# Shaping an antibody interface against a SnoaL-like polyketide cyclase

The target is a SnoaL-like polyketide cyclase from Hyphomicrobiales: MTTIDTGKAYIKAVQTGDQATLGELLSPQVIWHQPGNNQFSGTKNGIAEFGAMMGAMMAKSGGSFAITHAHRYLANGDLVAIEIEFAGQREGAKVDQSGIDLLRVQDGKIVEVWLFSSDPEEEDQFWGK

The starting binder is an antibody Fv: VH: QVQLQESGPGLVKPSETLSLTCTVSGFLIGNFHNHWVRQAPGKGLEWLGVIYYDGDTKYNTPFTSRLTISVDTSKNQFSLKLSSVTAADTAVYYCARGYRGALDHWGQGTLVTVSS VL: EIVLTQSPDFQSVTPKEKVTITCRASQSVKRHLHWYQQKPDQSPKLLIKHIEFLQSGIPSRFSGSGSGTDFTLTINSLEAEDAATYYCQQNLDDPWTFGQGTKLEIK

Predicted starting complex, target first:
């Protein structure tokens, strides 16, 4: 699979809620960087920390958080940058904005992820402290 | 398997309160936003309201004075009460789970008839 | 309140033909537009979320497109089991609203 193909598989797994496929795409040693200044911000080391964050995000959002669009997949070597839109709704907070998911791919596995948000304050309010 | 099932009386007298319960399995109700939707015979779908995972609610405007949605997490159930019903409230009532921005699973629906 | 208007209200269709159903919103719903199928005497079933993303288990003959205020559900090669009523739905703003429905019947 090319780096772009891995990025497309990642988006499809996230969009469909296919946790088994997402787990197969991620390295067990994946390093995951959440943006902003909220309770989930910062670096998650390994699949276990990532999984714990995903579970807490599920609970905080009541399952409402979704990628609503993936525009372009832009490759540079082992990196793919994905232009996305994302949204979520809970009582007292909404998020609906654009961002970038940057994936480093090695041997068909995602080994590092950086998320970028176009409006970090909106996202911080959605996730909370 | 995610499943939702509506239950309650199929016949309600005018001016009384319609009361339904949705029992869910395959997911914990406290982790999702859960919705009520109705469909009058031969008509389209009408969103009634939502109960968020934290217990807060939001109702469609015509129903704000008559509708109460509540949750019992210990029973994995959420409920609907609609007071002061009329014949216009005759419909099939659905409960549904909100997931990733859409209603991804629905109950089978229960017909409630408002009649003397 | 955001009103969704579907077209047509009713269409008689032949298997293997391409069918197009439209949904127009009274104001932009951005990407918060979803499609449901309701077969006779059944509950609605989610087909497509956020304009174009097929729900798991939905056949690839279904597709969605559009943006902002104008949206389309397409069935590229109709099968007899696709006879149903189809609804669009928005959740950009409260209240959540549905289109009035489009009923497809087999000729």

Numbering is sequential within each chain. All structures and binding changes here come from a model's predictions, not from measurements.

The heavy chain covers the target's Gly62–Phe65 loop, the adjoining helix around Met58, and Gln89–Glu91. The light chain meets target strand residues Thr68, His69, Lys94 and Asp96, along with helical Gln15. Each trial mutates the baseline, the best design so far, and is compared with it.

## The heavy chain around the target's Gly62–Phe65 loop

Trial 1. The binder with heavy-chain Arg100→Asp is predicted to underperform the baseline by a wide margin. In CDR-H3, Arg100 hydrogen-bonds to the backbone of target Phe65, rests against Ala66 and pairs its own backbone with that of Gly63. The variant cannot be placed reliably, so its contacts are unknown. A short, negative side chain may be a poor partner for backbone carbonyls.

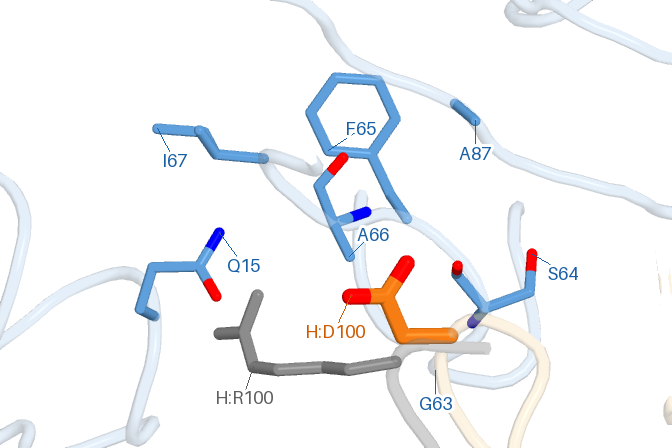
Heavy-chain Arg100→Asp overlaid on the baseline pose, with the old side chain gray, the new one orange and target residues, including Gly63, Phe65 and Ala66, blue. The close-ups each come from a single predicted structure, whose polar contacts are dashed; only those that persist from model to model count as bonds in the text.

Trial 2. For heavy-chain Arg100→Leu, predicted affinity is far lower than the baseline's. Leucine has no side-chain donor to replace arginine's hydrogen bond to target Phe65. That may matter in this background, but the model finds no dependable arrangement to show it.

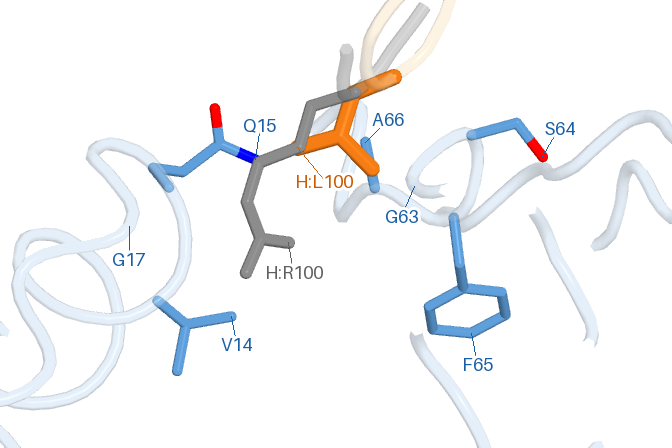
Heavy-chain Arg100→Leu overlaid on the baseline pose, near target Gly63, Phe65 and Ala66.

Trial 3. According to the structural model, heavy-chain Tyr53→Arg sharply decreases binding. This CDR-H2 tyrosine lies against target Lys60 and Gly62 and hydrogen-bonds to the Lys60 backbone. The variant's placement is uncertain, though a long, positive side chain beside a lysine is a plausible liability.

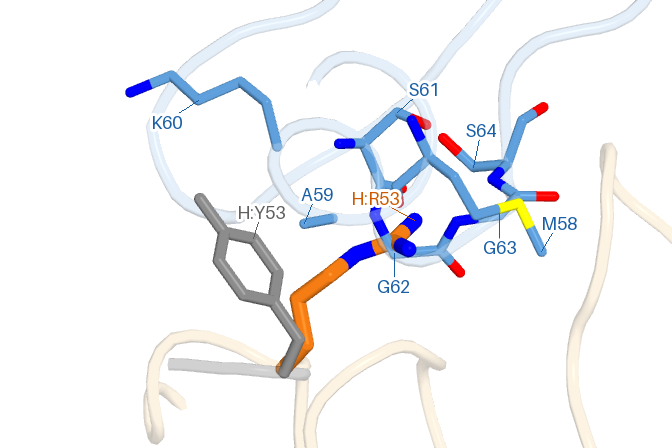
Heavy-chain Tyr53→Arg overlaid on the baseline pose, near target Lys60 and Gly62.

Trial 4. The binder with heavy-chain Tyr99→Phe is expected to underperform the baseline. Both rings sit against target Met58 and Gly63, so local packing does not explain the cost of removing the hydroxyl. Elsewhere, heavy-chain His33 loses its hydrogen bond to the target's Gln89 backbone, suggesting an indirect effect. The starting design remains the baseline.

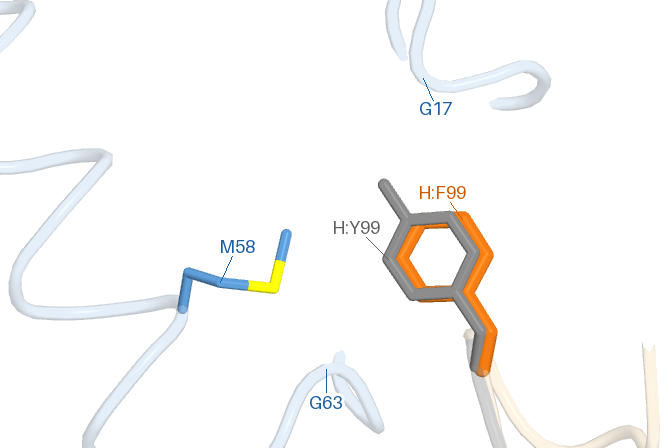
Heavy-chain Tyr99→Phe with target Gly17, Met58 and Gly63.

Trial 5. For heavy-chain Tyr53→Ala, predicted affinity is far higher than the baseline's. Alanine gives up tyrosine's packing and its hydrogen bond to target Lys60, and only grazes Ala59 and Gly62. Taken with the arginine result, this suggests that bulk here hinders the surrounding loops from seating, even when it makes contacts of its own. Ala53 is carried forward.

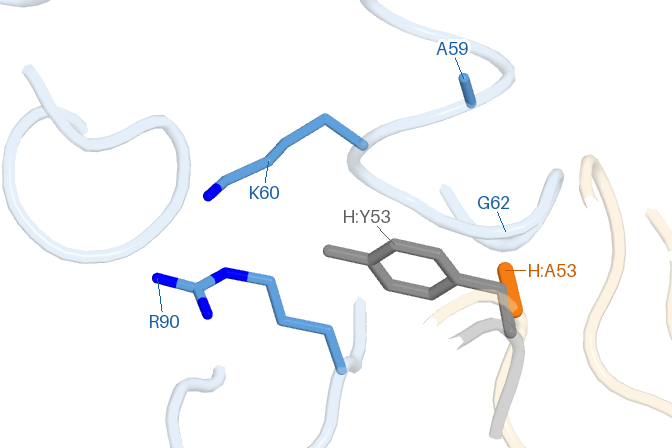
Heavy-chain Tyr53→Ala with target Ala59, Lys60 and Gly62.

Trial 6. According to the model, heavy-chain Arg100→Leu, now made alongside Ala53, increases binding. In this baseline, arginine hydrogen-bonds to the backbones of target Val14 and Phe65 and leans on Gly17. Leucine trades these for packing against Thr16 and Ala66, whose methyl groups suit an aliphatic partner, and keeps the backbone bond to Gly63. Only heavy-chain position 53 differs from trial 2, so a mutation's predicted effect can reverse with its background. Leu100 joins the baseline.

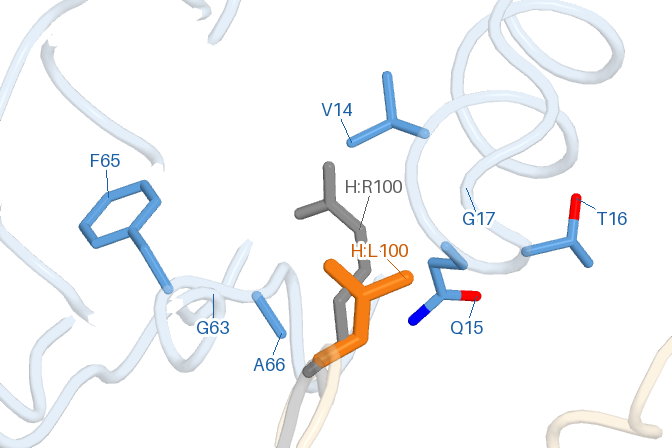
Heavy-chain Arg100→Leu with target Val14, Thr16, Gly63, Phe65 and Ala66.

## The light chain at target Asp96 and Thr68

Trial 7. The binder with light-chain Lys30→Ser is predicted to fall far short of the baseline. In CDR-L1, Lys30 forms a salt bridge with target Asp96. Serine has neither the charge nor the reach to do so, and the variant has no reliable modelled orientation. The charge pair probably helps anchor the light chain, and Lys30 stays.

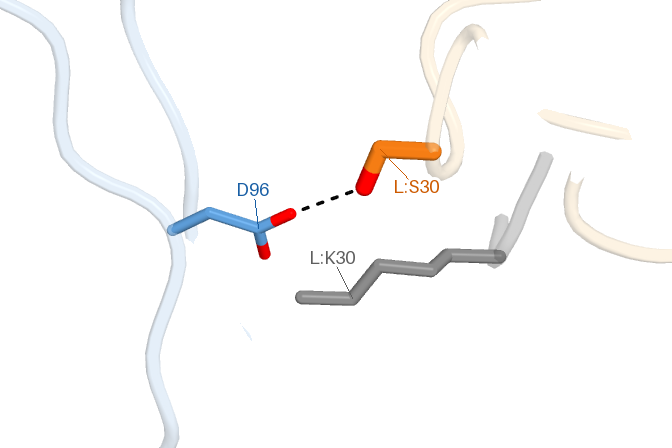
Light-chain Lys30→Ser with target Asp96.

Trial 8. For light-chain His50→Gly, computed affinity is far lower than the baseline's. The CDR-L2 histidine rests on target Thr68, whereas glycine makes no consistent contact. Packing also disappears between light-chain Arg31 and target Thr68, and between light-chain Phe53 and target His69. The ring seems to support the whole patch, and it is retained.

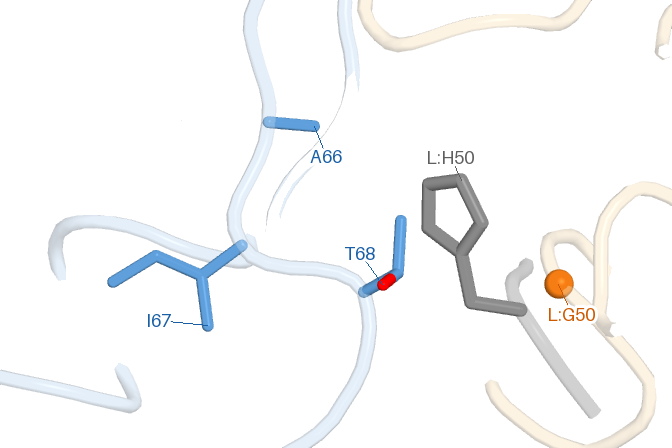
Light-chain His50→Gly with target Ala66, Ile67 and Thr68.

## The CDR3 loops near target Ser64 and Gln89

Trial 9. According to the model, heavy-chain Gly98→Leu increases binding. Glycine only brushes target Gly62, while leucine reaches Ser64 and packs there, perhaps filling unused space. There are costs: heavy-chain Asn31 loses a backbone bond to target Gly63, and heavy-chain Tyr99 and Leu100 lose packing against target Gly63 and Ala66, respectively. Leu98 is nevertheless carried forward.

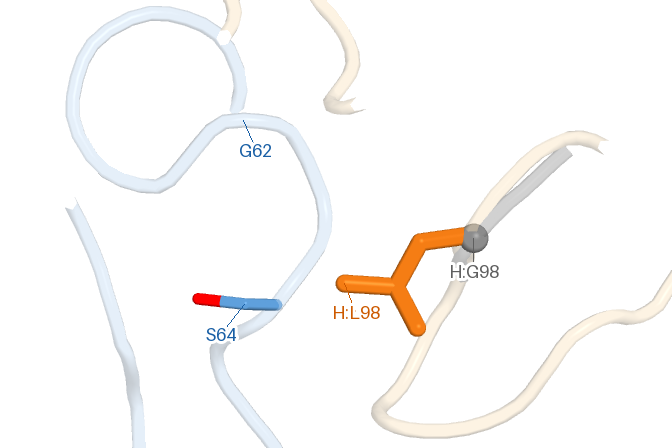
Heavy-chain Gly98→Leu with target Gly62 and Ser64.

Trial 10. The binder with light-chain Asp94→Pro roughly matches the baseline in predicted binding. Either residue makes only glancing contact with target Gln89, consistent with a peripheral position. Light-chain Asp93 gains a salt bridge to target Lys94 without evident net benefit, so the baseline stands.

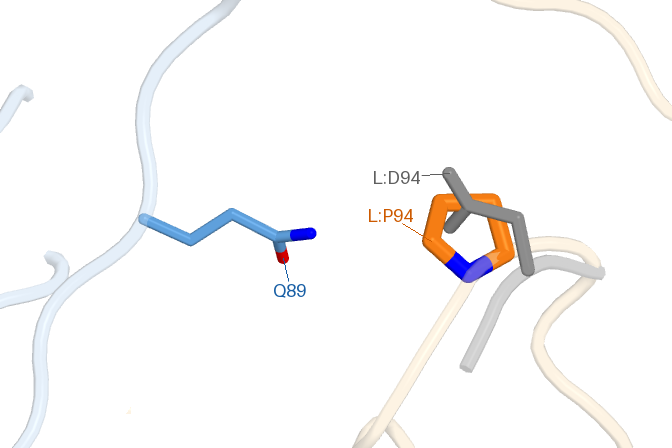
Light-chain Asp94→Pro with target Gln89.

## Both chains, between the target's Gly62 and His69

Trial 11. For heavy-chain Leu98→Ser with light-chain Phe53→Gln, predicted affinity is similar to the baseline's. Serine gives up the packing against target Ser64 and just skims Gly62. Glutamine keeps phenylalanine's contact with target Gln15 but exchanges packing against Thr68 and His69 for hydrogen bonds to the Ile67 and Thr68 backbones.

Meanwhile, heavy-chain Asn31 and Tyr99 recover their contacts with target Gly63, and Asn31 also meets target Met58. Gains and losses may cancel, but the mutations cannot be judged separately. Neither is kept.

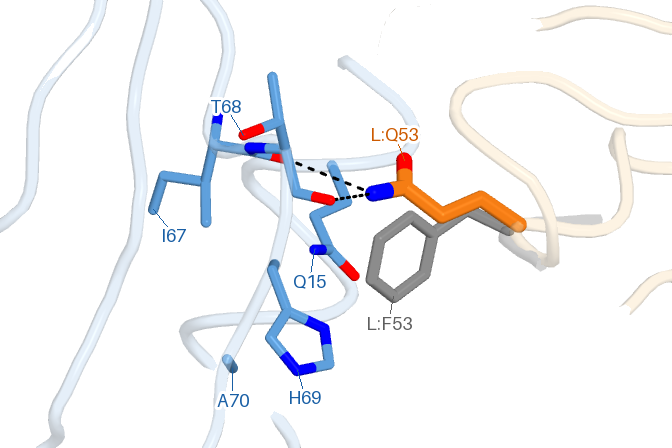
Light-chain Phe53→Gln with target Gln15, Ile67, Thr68 and His69.

Trial 12. According to the model, heavy-chain His33→Glu greatly decreases binding. This CDR-H1 histidine links separate target segments, hydrogen-bonding to the backbones of Ser61 and Gln89 while lying against Gly62 and Arg90. Glutamate retains only the packing and backbone bond with Gly62. A carboxylate cannot donate hydrogen bonds, which probably explains the broken link. New contacts from heavy-chain Leu98 and Gly101 to target Gly63 do not compensate, and His33 stays.

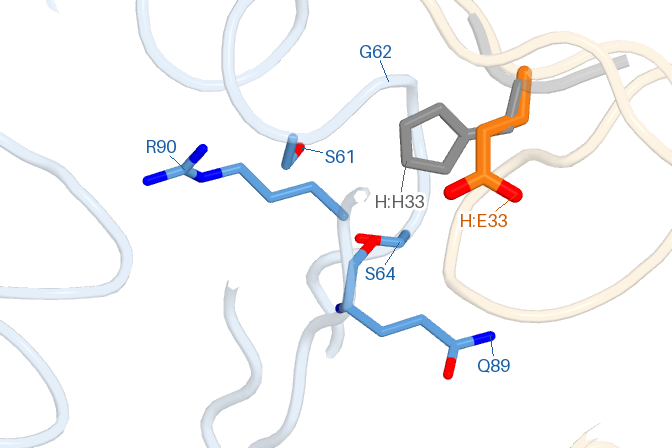
Heavy-chain His33→Glu with target Ser61, Gly62, Gln89 and Arg90.

Trial 13. The binder with light-chain Glu52→Tyr is predicted to bind about as well as the baseline. Glutamate hardly reaches target His69 in this baseline. Tyrosine lies against it and hydrogen-bonds both to it and to the Ala70 backbone. Light-chain Arg31 gains packing and a salt bridge with target Glu85 but loses its bond to the Thr68 backbone. Richer contacts need not improve a prediction, and the mutation is set aside.

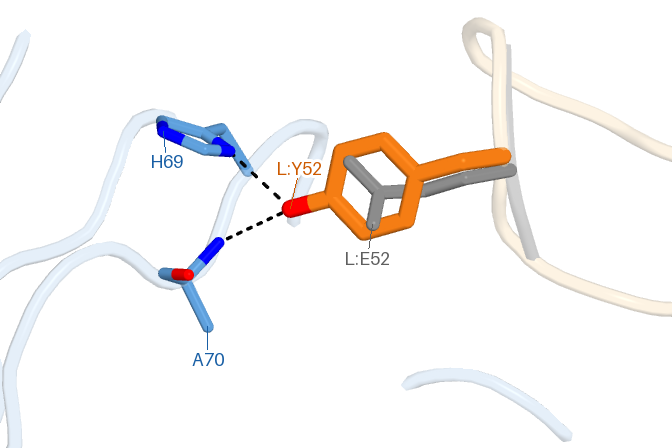
Light-chain Glu52→Tyr with target His69 and Ala70.

## Around target Gln15 and the strands

Trial 14. For heavy-chain Leu100→Phe with heavy-chain Gly101→Glu, computed affinity is far lower than the baseline's. Phenylalanine keeps leucine's contacts with target Thr16 and Gly63 and spreads onto Gln15, Gly17 and Ala66. Where glycine made only faint contact, glutamate forms a backbone bond with target Ser64 and packs against Ala87. Light-chain Arg31 loses its packing against target Thr68.

These contacts do not readily explain the drop. Crowding or a partly buried charge is possible, but neither mutation can be singled out, and both are dropped.

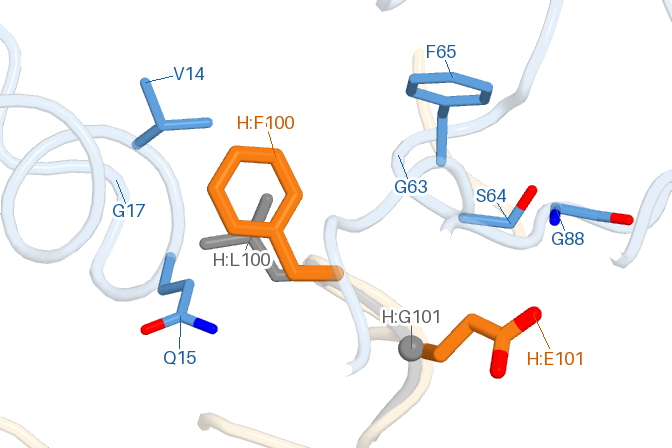
Heavy-chain Leu100→Phe and Gly101→Glu with target Gln15, Gly17, Gly63 and Ser64.

Trial 15. According to the model, light-chain Phe53→Ile with light-chain Leu92→Lys increases binding. Isoleucine stays against target Gln15 but gives up the ring's contacts with Thr68 and His69. Lysine keeps leucine's backbone hydrogen bond to target Lys94, although it brings like charges close together. Elsewhere, heavy-chain Leu100 regains packing against target Ala66, and light-chain Lys30 now packs against its target partner Asp96. The benefit may come from this wider adjustment and belongs to the pair, so both mutations are kept.

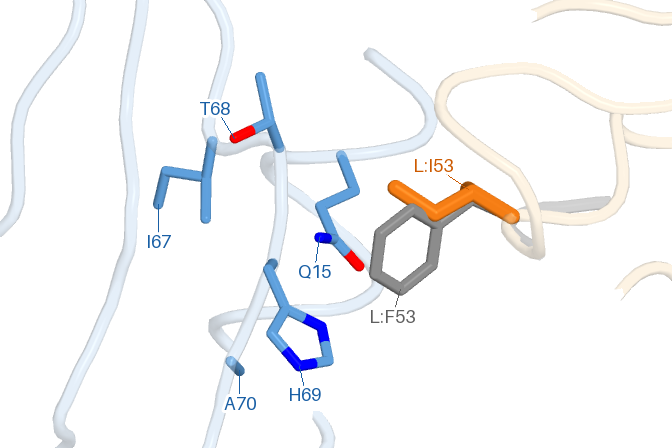
Light-chain Phe53→Ile with target Gln15, Thr68 and His69.

## The whole interface

The best design carries heavy-chain Tyr53→Ala, Gly98→Leu and Arg100→Leu, plus light-chain Phe53→Ile and Leu92→Lys. Its interface is modelled with confidence, and its predicted binding is far better than the starting design's.

Its sequence is: VH: QVQLQESGPGLVKPSETLSLTCTVSGFLIGNFHNHWVRQAPGKGLEWLGVIYADGDTKYNTPFTSRLTISVDTSKNQFSLKLSSVTAADTAVYYCARLYLGALDHWGQGTLVTVSS VL: EIVLTQSPDFQSVTPKEKVTITCRASQSVKRHLHWYQQKPDQSPKLLIKHIEILQSGIPSRFSGSGSGTDFTLTINSLEAEDAATYYCQQNKDDPWTFGQGTKLEIK

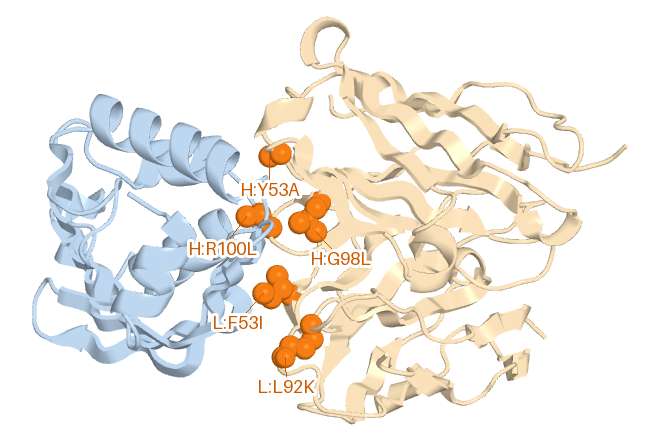
The final complex, with the target pale blue, the binder pale orange and side chains that differ from the start as orange spheres.

On the heavy chain, the predictions favor His33 to link the target's Ser61 and Gln89 backbones, and tyrosine over phenylalanine at 99, against target Met58. They favor a small side chain at 53 and leucine at 98, against target Ser64. Once Ala53 is present, they also favor leucine at 100, against target Thr16 and Ala66.

On the light chain, they favor a positive Lys30 opposite target Asp96 and the His50 ring against target Thr68. Ile53 and Lys92 are supported only as a pair, while positions 52 and 94 tolerate the substitutions tried.

The predictions argue against bulk at heavy-chain 53, acidic residues at heavy-chain 33 or 100, the heavy-chain Phe100–Glu101 combination, and trimming light-chain Lys30 or His50. Each preference holds for the background in which it was tried and is worth rechecking when the rest of the interface changes.